Researcher: This site on a GIY-YIG nuclease family protein mixes greasy helical surface with charged side chains, so a minibinder has to cover the former while accommodating the latter.

The target sequence is: MTRPAITFDMAQAHQVHDVLSSLISGIGQPQPYNPLGVVTGSLFPIIVPAEEILRGHVYGEITSAVYVITNDIRTVRYVGSVDRSSPALRNRIRAHLAPSAIPRQAWTGVGLIRVPDDLPHRKVLLCEGWAGRVLDPLDNVRLPLVGGRPWTPRRQAA

The 86-residue starting binder is: MSFPPDVRVTITVPEDFNARERLVASRILRRNEREIERRAREPGVTQMFVVVYPQEPGIFALTVILIRGDDIDVYRKRFREEDVLR

A model of the two together, with the target as the first chain:
């Protein structure tokens, strides 16, 4: 029972946005990242390089979002979230890439879907859980519970 | 397709699909219309998203997303373009 990996392209970004919008008003469009100043308009979402989140000033300060970690060909690796009760996005991504966690060389891009800044923590987790179930990431061991039904990870924790 | 009036159904095919891709999507939807209708009638369903997207070169995925309050279920089936067009 091997589920095919999902590519985080423009169609998947719109799908997640539409699904989350059915739950919560004010879900932001997936944020394209363009460090070279190129205007968005690609058929694929522009994934923010993880290095830019760590060093840059624009995305690292985000405190209210669902994030999608991808590899360099946009395979969905991990789905997570930040909210105002947690460290900002930079610190969350830094923790994921910490040497003690064995560097995840495949974790190179971050897609972002903003949620309202005042969304309660439990609602942010619900958004994360829905997004994760739609995107079916490769590396998550668990996702937030939604309606009390656990998600079946692609891999068992070792 | 016919859906219960109390279930909000959204069916999506990417706007940038060319004629061949639209034909493939149309046949996938037609082949699965009874299953899609049946899922819309499952207990507690209030919304359903039905989406056809390319997954890999020559492979399309039909994704059916069911919303029940705070609960979400996602079903995905793969179709080879060549099989759909045969």
């Amino acid at each position: 029972m091997t589920r095919p990996a999902i590519t985080f392209d423009m169609a998947q970004a719109h799908q997640v946005h539409d699904v989350l919008s059915s739950l919560i008003s004010g879900i932001g469009q997936p944020q394209p990242y363009n460090p070279l100043g190129v205007v968005t308009g690609s058929l694929f979402p522009i994934i923010v390089p993880a290095e830019e989140i760590l060093r840059g000033h624009v995305y690292g300060e985000i405190t209210s979002a669902v994030y999608v970690i991808t590899n360099d060909i946009r395979t969905v690796r991990y789905v997570g979230s930040v909210d105002r009760s947690s460290p900002a996005l930079r610190n969350r991504i830094r923790a994921h890439l910490a040497p003690s966690a064995i560097p995840r060389q495949a974790w190179t891009g971050v897609g972002l879907i903003r949620v309202p800044d005042d969304l309660p923590h439990r609602k942010v987790l619900l958004c994360e859980g829905w997004a994760g179930r739609v995107l079916d990431p490769l590396d998550n061991v668990r996702l937030p519970l939604v309606g009390g039904r656990p998600w079946t990870p692609r891999r068992q924790a070792a | 397709m016919s859906f219960p009036p109390d279930v909000r159904v959204t069916i999506t095919v990417p706007e940038d699909f060319n004629a061949r891709e639209r034909l493939v999507a149309s046949r996938i939807l037609r082949r699965n219309e009874r299953e899609i209708e049946r899922r819309a009638r499952e207990p507690g369903v209030t919304q359903m998203f039905v989406v056809v997207y390319p997954q890999e070169p020559g492979i399309f995925a039909l994704t059916v997303i069911l919303i029940r309050g705070d609960d979400i279920d996602v079903y995905r089936k793969r179709f080879r373009e060549e099989d759909v067009l045969r």

Modeller: The binder meets that surface mainly with three strands. All structures and binding outcomes here are computed, not measured. Each candidate is compared with the parent sequence, the best design so far, and residues are the binder's unless assigned to the target.

Researcher: With asparagine in place of Arg8 and glutamate in place of Asp70, does the binder hold more tightly?

Modeller: Yes, predicted binding is tighter, and both replacements carry forward. Loop residue 70 still rests against target Leu126 and keeps its backbone hydrogen bond to target Trp130, but the longer glutamate adds salt bridges to target Arg122 and Lys123. That reach may help, though it is not separated from the change at position 8, which makes no lasting contact either way.

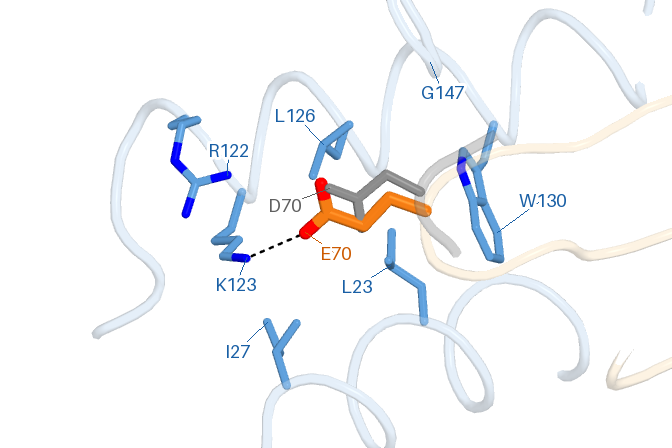
Glutamate (orange) in place of Asp70 (gray), with target Arg122, Lys123, Leu126 and Trp130 (blue). Here and below, any dashes link polar atoms that lie close in one sampled model; the description keeps to bonds found in a majority of the models.

Researcher: Can a candidate with phenylalanine in place of Tyr53 and proline in place of Ile72 out-bind the parent sequence?

Modeller: No, it is predicted to fall far short. Tyr53 contacts target Ala11 and Gln12, while Ile72, on strand 4, lies against target Trp130 and Arg133. No reliable bound arrangement emerges. Proline may disrupt the strand, and losing tyrosine's hydroxyl could also matter.

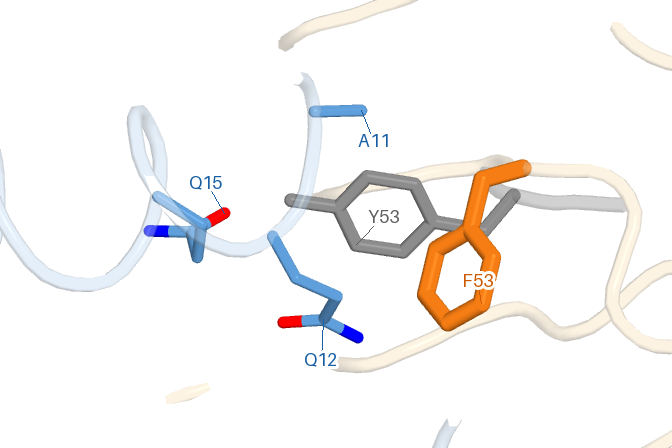
Phenylalanine in place of Tyr53, with target Ala11, Gln12 and Gln15.

Researcher: Is the binder stronger or weaker with isoleucine in place of Val24 and glutamate in place of Gln47?

Modeller: Much weaker in the prediction, which cannot place it confidently. Val24, in helix 1, has no regular target partner, whereas Gln47, on strand 2, hydrogen-bonds to target Ser22. A charge there or extra bulk in the helix might be responsible.

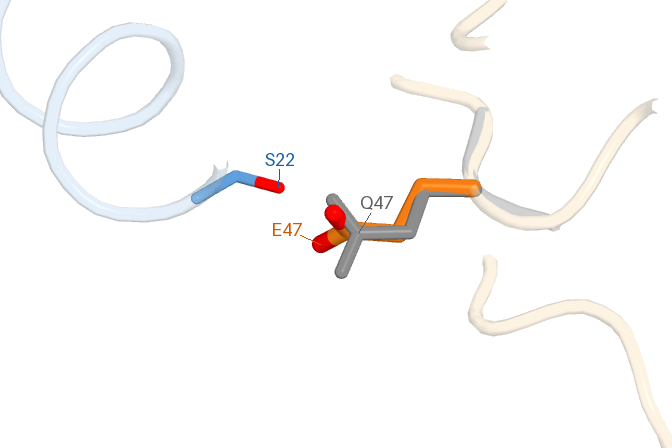
Glutamate in place of Gln47, with target Ser22.

Researcher: Do leucine in place of Ile72 and tyrosine in place of Arg78 tighten binding?

Modeller: No, modelled binding is far weaker. Both sit on strand 4, where Ile72 meets target Trp130 and Arg133, and Arg78 meets target Pro4. The new contacts are too uncertain to say which replacement costs more.

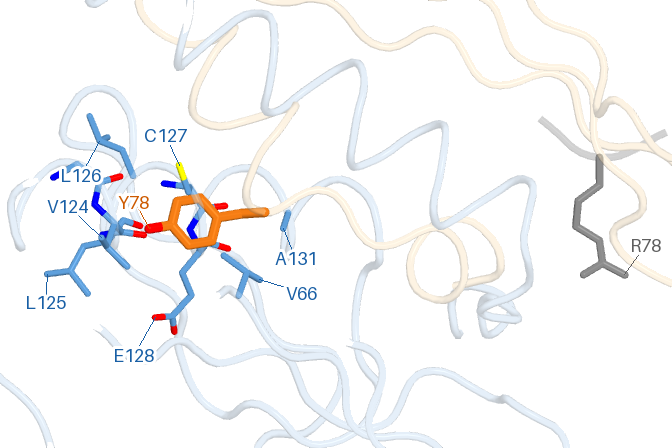
Tyrosine in place of Arg78, with target residues including Lys123, Leu126 and Cys127.

Researcher: Can leucine in place of both Ile65 and Ile67 beat the parent sequence?

Modeller: No, its computed binding falls far behind. On strand 3, Ile65 nestles against target Gln15, Val19 and Val134, and Ile67 against target Trp130. The leucines yield no dependable complex despite being similarly greasy, suggesting that branching matters for fit or strand stability.

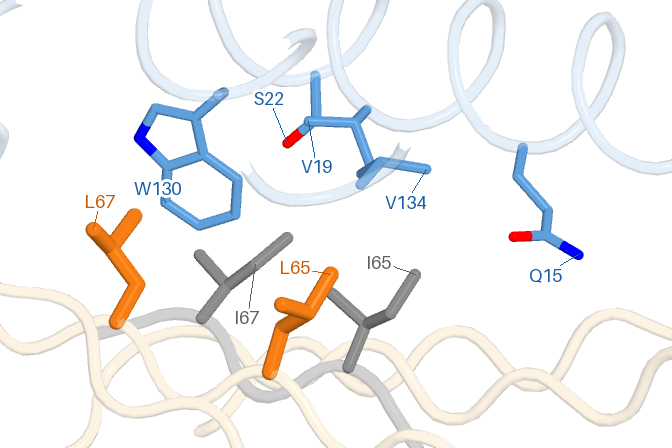
Leucine in place of Ile65 and Ile67, with target Gln15, Val19, Trp130 and Val134.

Researcher: Does methionine in place of both Glu70 and Arg76 make a stronger or weaker binder?

Modeller: A far weaker one is predicted, with no settled placement. Methionine cannot reproduce Glu70's salt bridges. Nor can its side chain donate a hydrogen bond, whereas Arg76 bonds to the backbone of target Val134 while touching target Ile6. Either loss could contribute.

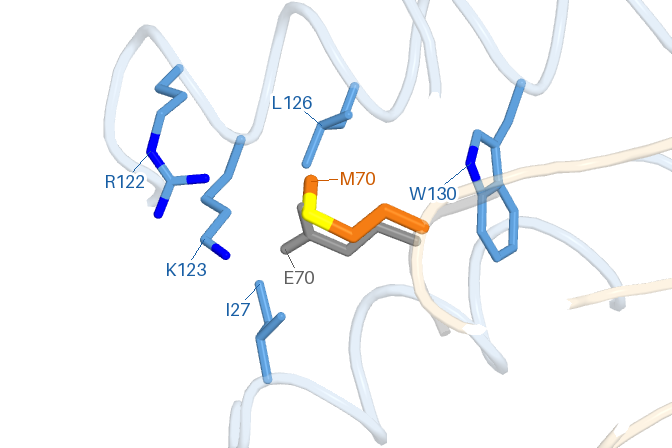
Methionine in place of Glu70, with target Arg122, Lys123 and Leu126.

Researcher: Is binding tighter with glutamate in place of Pro57 and leucine in place of Ile72?

Modeller: No, it is expected to be much weaker, and the geometry is unresolved. Pro57 sits in a loop without persistent target contact. Suspicion falls on how leucine fits against target Trp130 and Arg133, although removing proline could also loosen the loop.

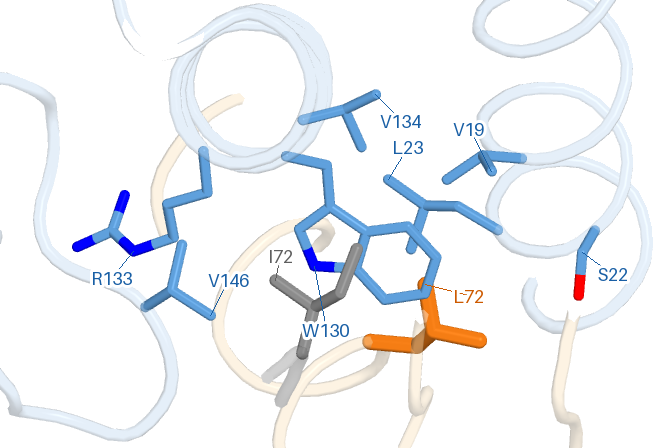
Leucine in place of Ile72, with target Trp130, Arg133 and Val134.

Researcher: Can serine in place of Ile65, with leucine in place of Glu70, outdo the parent sequence?

Modeller: No, it falls well short in predicted binding. Its contacts cannot be trusted, but small, polar serine probably covers target Val19 and Val134 poorly, and leucine has no charge to pair with target Arg122 and Lys123.

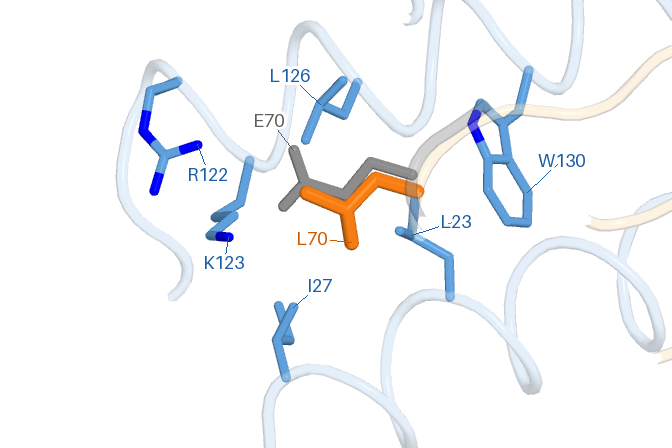
Leucine in place of Glu70, with target Arg122, Lys123 and Trp130.

Researcher: Is a candidate with histidine in place of Asp73 and glycine in place of Arg78 stronger or weaker?

Modeller: Far weaker as modelled, without a convincing complex. Asp73 forms a salt bridge with target Arg149, which histidine cannot match. Glycine removes the side chain lying against target Pro4 and may also make strand 4 too flexible.

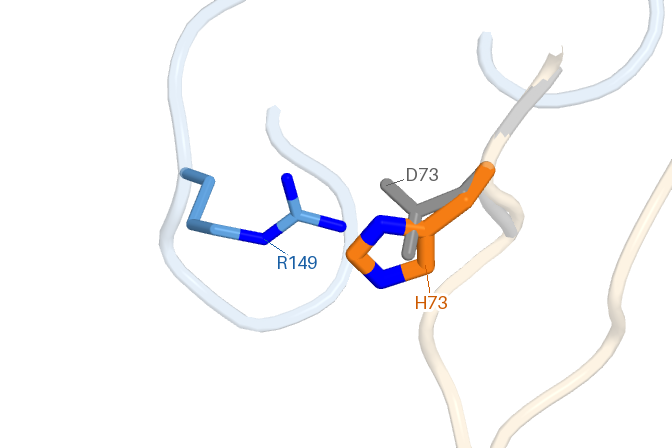
Histidine in place of Asp73, with target Arg149.

Researcher: With serine in place of Asp71 and leucine in place of Ile72, does it bind more tightly?

Modeller: No, predicted binding drops sharply. Asp71 touches target Gly147 and pairs with target Arg149. Serine gives up that charge, while leucine may disturb the neighbouring contact with target Trp130. Where either new side chain settles is unclear.

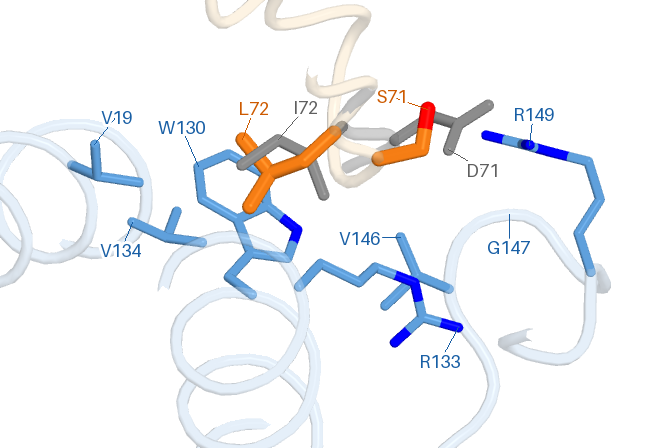
Serine in place of Asp71 and leucine in place of Ile72, with target Trp130, Arg133, Gly147 and Arg149.

Researcher: Can a candidate with tyrosine in place of Pro14 and histidine in place of Gln47 out-bind the parent sequence?

Modeller: Yes, it is predicted to, and it becomes the parent sequence. Pro14 only grazes target Ala11 from a loop, whereas tyrosine rests against it. Histidine trades the hydrogen bond to target Ser22 for packing, and Phe49 gains contact with that serine too. The larger rings may cover the surface better, but their contributions cannot be separated.

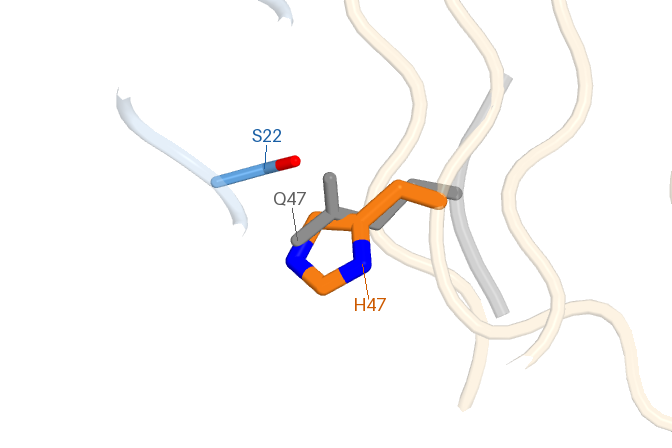
Histidine in place of Gln47, with target Ser22.

Researcher: Is binding stronger or weaker with alanine in place of Tyr53 and aspartate in place of Val74?

Modeller: Much weaker by prediction, with no clear docking arrangement. Tyr53 now only brushes target Ile6 and Gln12, while Val74 sits against target Arg133 and Val134. Burying aspartate there may be costly despite the nearby arginine, and losing the aromatic ring may also hurt.

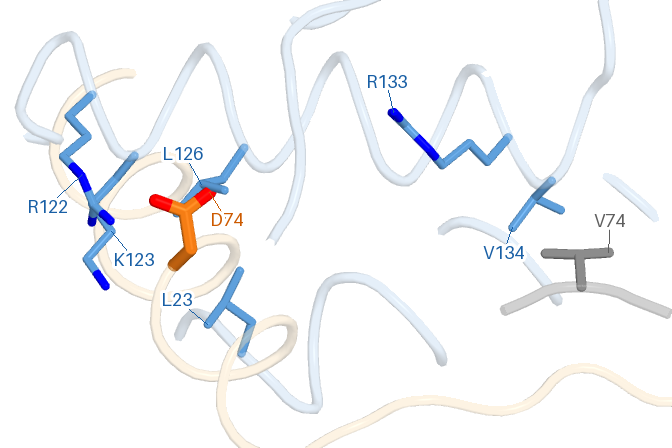
Aspartate in place of Val74, with target Arg133 and Val134.

Researcher: Do threonine in place of Val51 and tyrosine in place of Arg78 give tighter binding?

Modeller: Yes, computed binding is tighter, and both are kept. Position 51 still skims target Gln15, and position 78 still leans on target Pro4. Elsewhere, Gln55 gains a hydrogen bond to the backbone of target Ala5, while Phe49 loses contact with target Ser22. These shifts do not clearly explain the gain. Tyr78 is tolerated here, which points toward Leu72 as the problem in their earlier pairing.

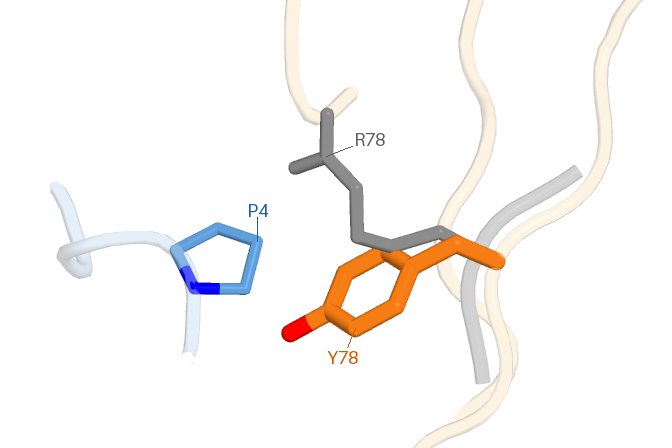
Tyrosine in place of Arg78, with target Pro4.

Researcher: Can isoleucine in place of Val50, with leucine in place of Ile72, surpass the parent sequence?

Modeller: No, expected binding falls far short, and no credible placement appears. Val50, on strand 2, makes no consistent target contact. Every candidate carrying Leu72 fares poorly, whatever accompanies it, suggesting that isoleucine's shape matters beside target Trp130 and Arg133, although leucine is never assessed alone.

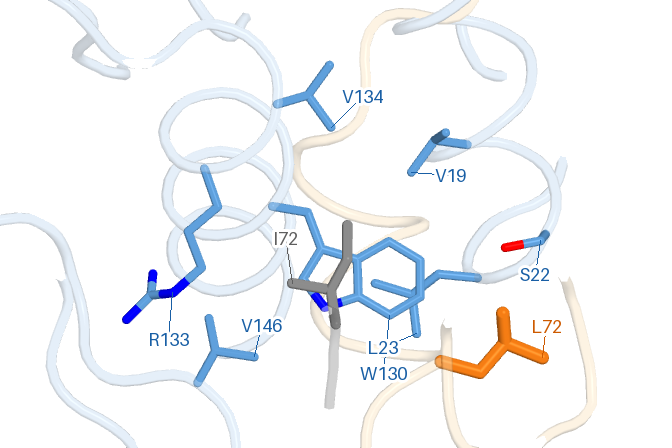
Leucine in place of Ile72, with target Trp130, Arg133 and Val146.

Researcher: Is the binder stronger or weaker with lysine in place of Ile72 and leucine in place of Val74?

Modeller: Far weaker, the prediction says, leaving the new contacts undetermined. Both original residues lie against target Arg133. Lysine could repel it, and the bulkier leucine might crowd target Val134.

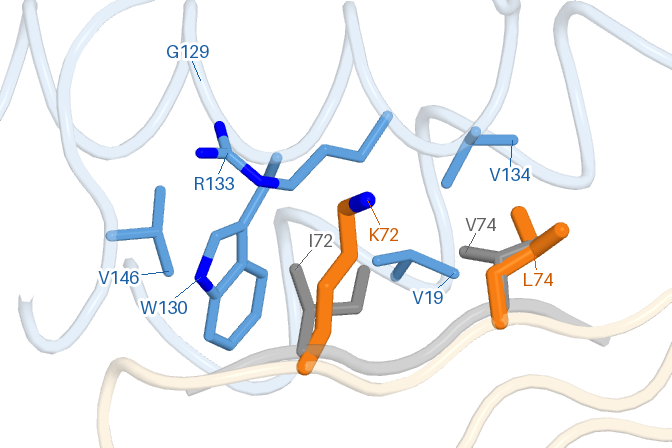
Lysine in place of Ile72 and leucine in place of Val74, with target Trp130, Arg133 and Val134.

Researcher: Which design comes out best overall?

Modeller: The one carrying Asn8, Tyr14, His47, Thr51, Glu70 and Tyr78. Its predicted binding is far better than the starting design's, and its interface is modelled with confidence.

Its sequence is: MSFPPDVNVTITVYEDFNARERLVASRILRRNEREIERRAREPGVTHMFVTVYPQEPGIFALTVILIRGEDIDVYRKYFREEDVLR

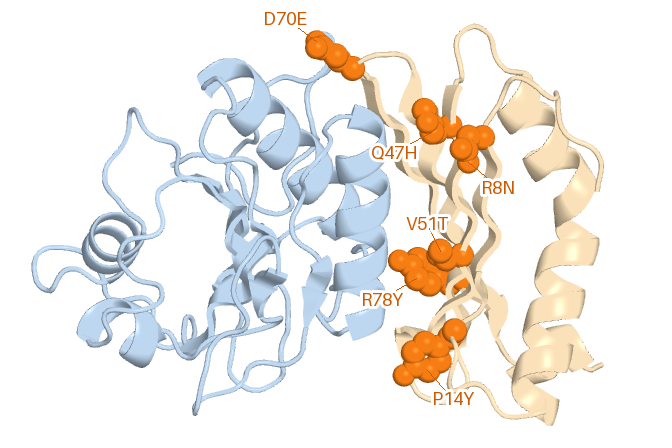
The final complex, with the target pale blue, the binder pale orange and side chains that differ from the start as orange spheres.

Researcher: What does this target want from a binder?

Modeller: The predictions favor a hydrophobic centre of side chains branched near the backbone: Ile65, Ile67, Ile72 and Val74, covering target Val19, Trp130, Arg133 and Val134. Around it, they favor acids facing positive charges, with Glu70 reaching target Arg122 and Lys123, and Asp73 meeting target Arg149. Gln55, Asp71 and Arg76 hydrogen-bond to the target backbone. Rings complete the surface: Tyr14 and Tyr53 at target Ala11, His47 at target Ser22, Phe49 at target Asp18 and Val19, and Tyr78 at target Pro4. Tyr53 also hydrogen-bonds to target Asp9.

Because the replacements come in pairs, individual preferences remain inferences. The predictions favor keeping charge and proline out of the centre, preserving the surrounding salt bridges, and not treating leucine as interchangeable with isoleucine, especially at position 72.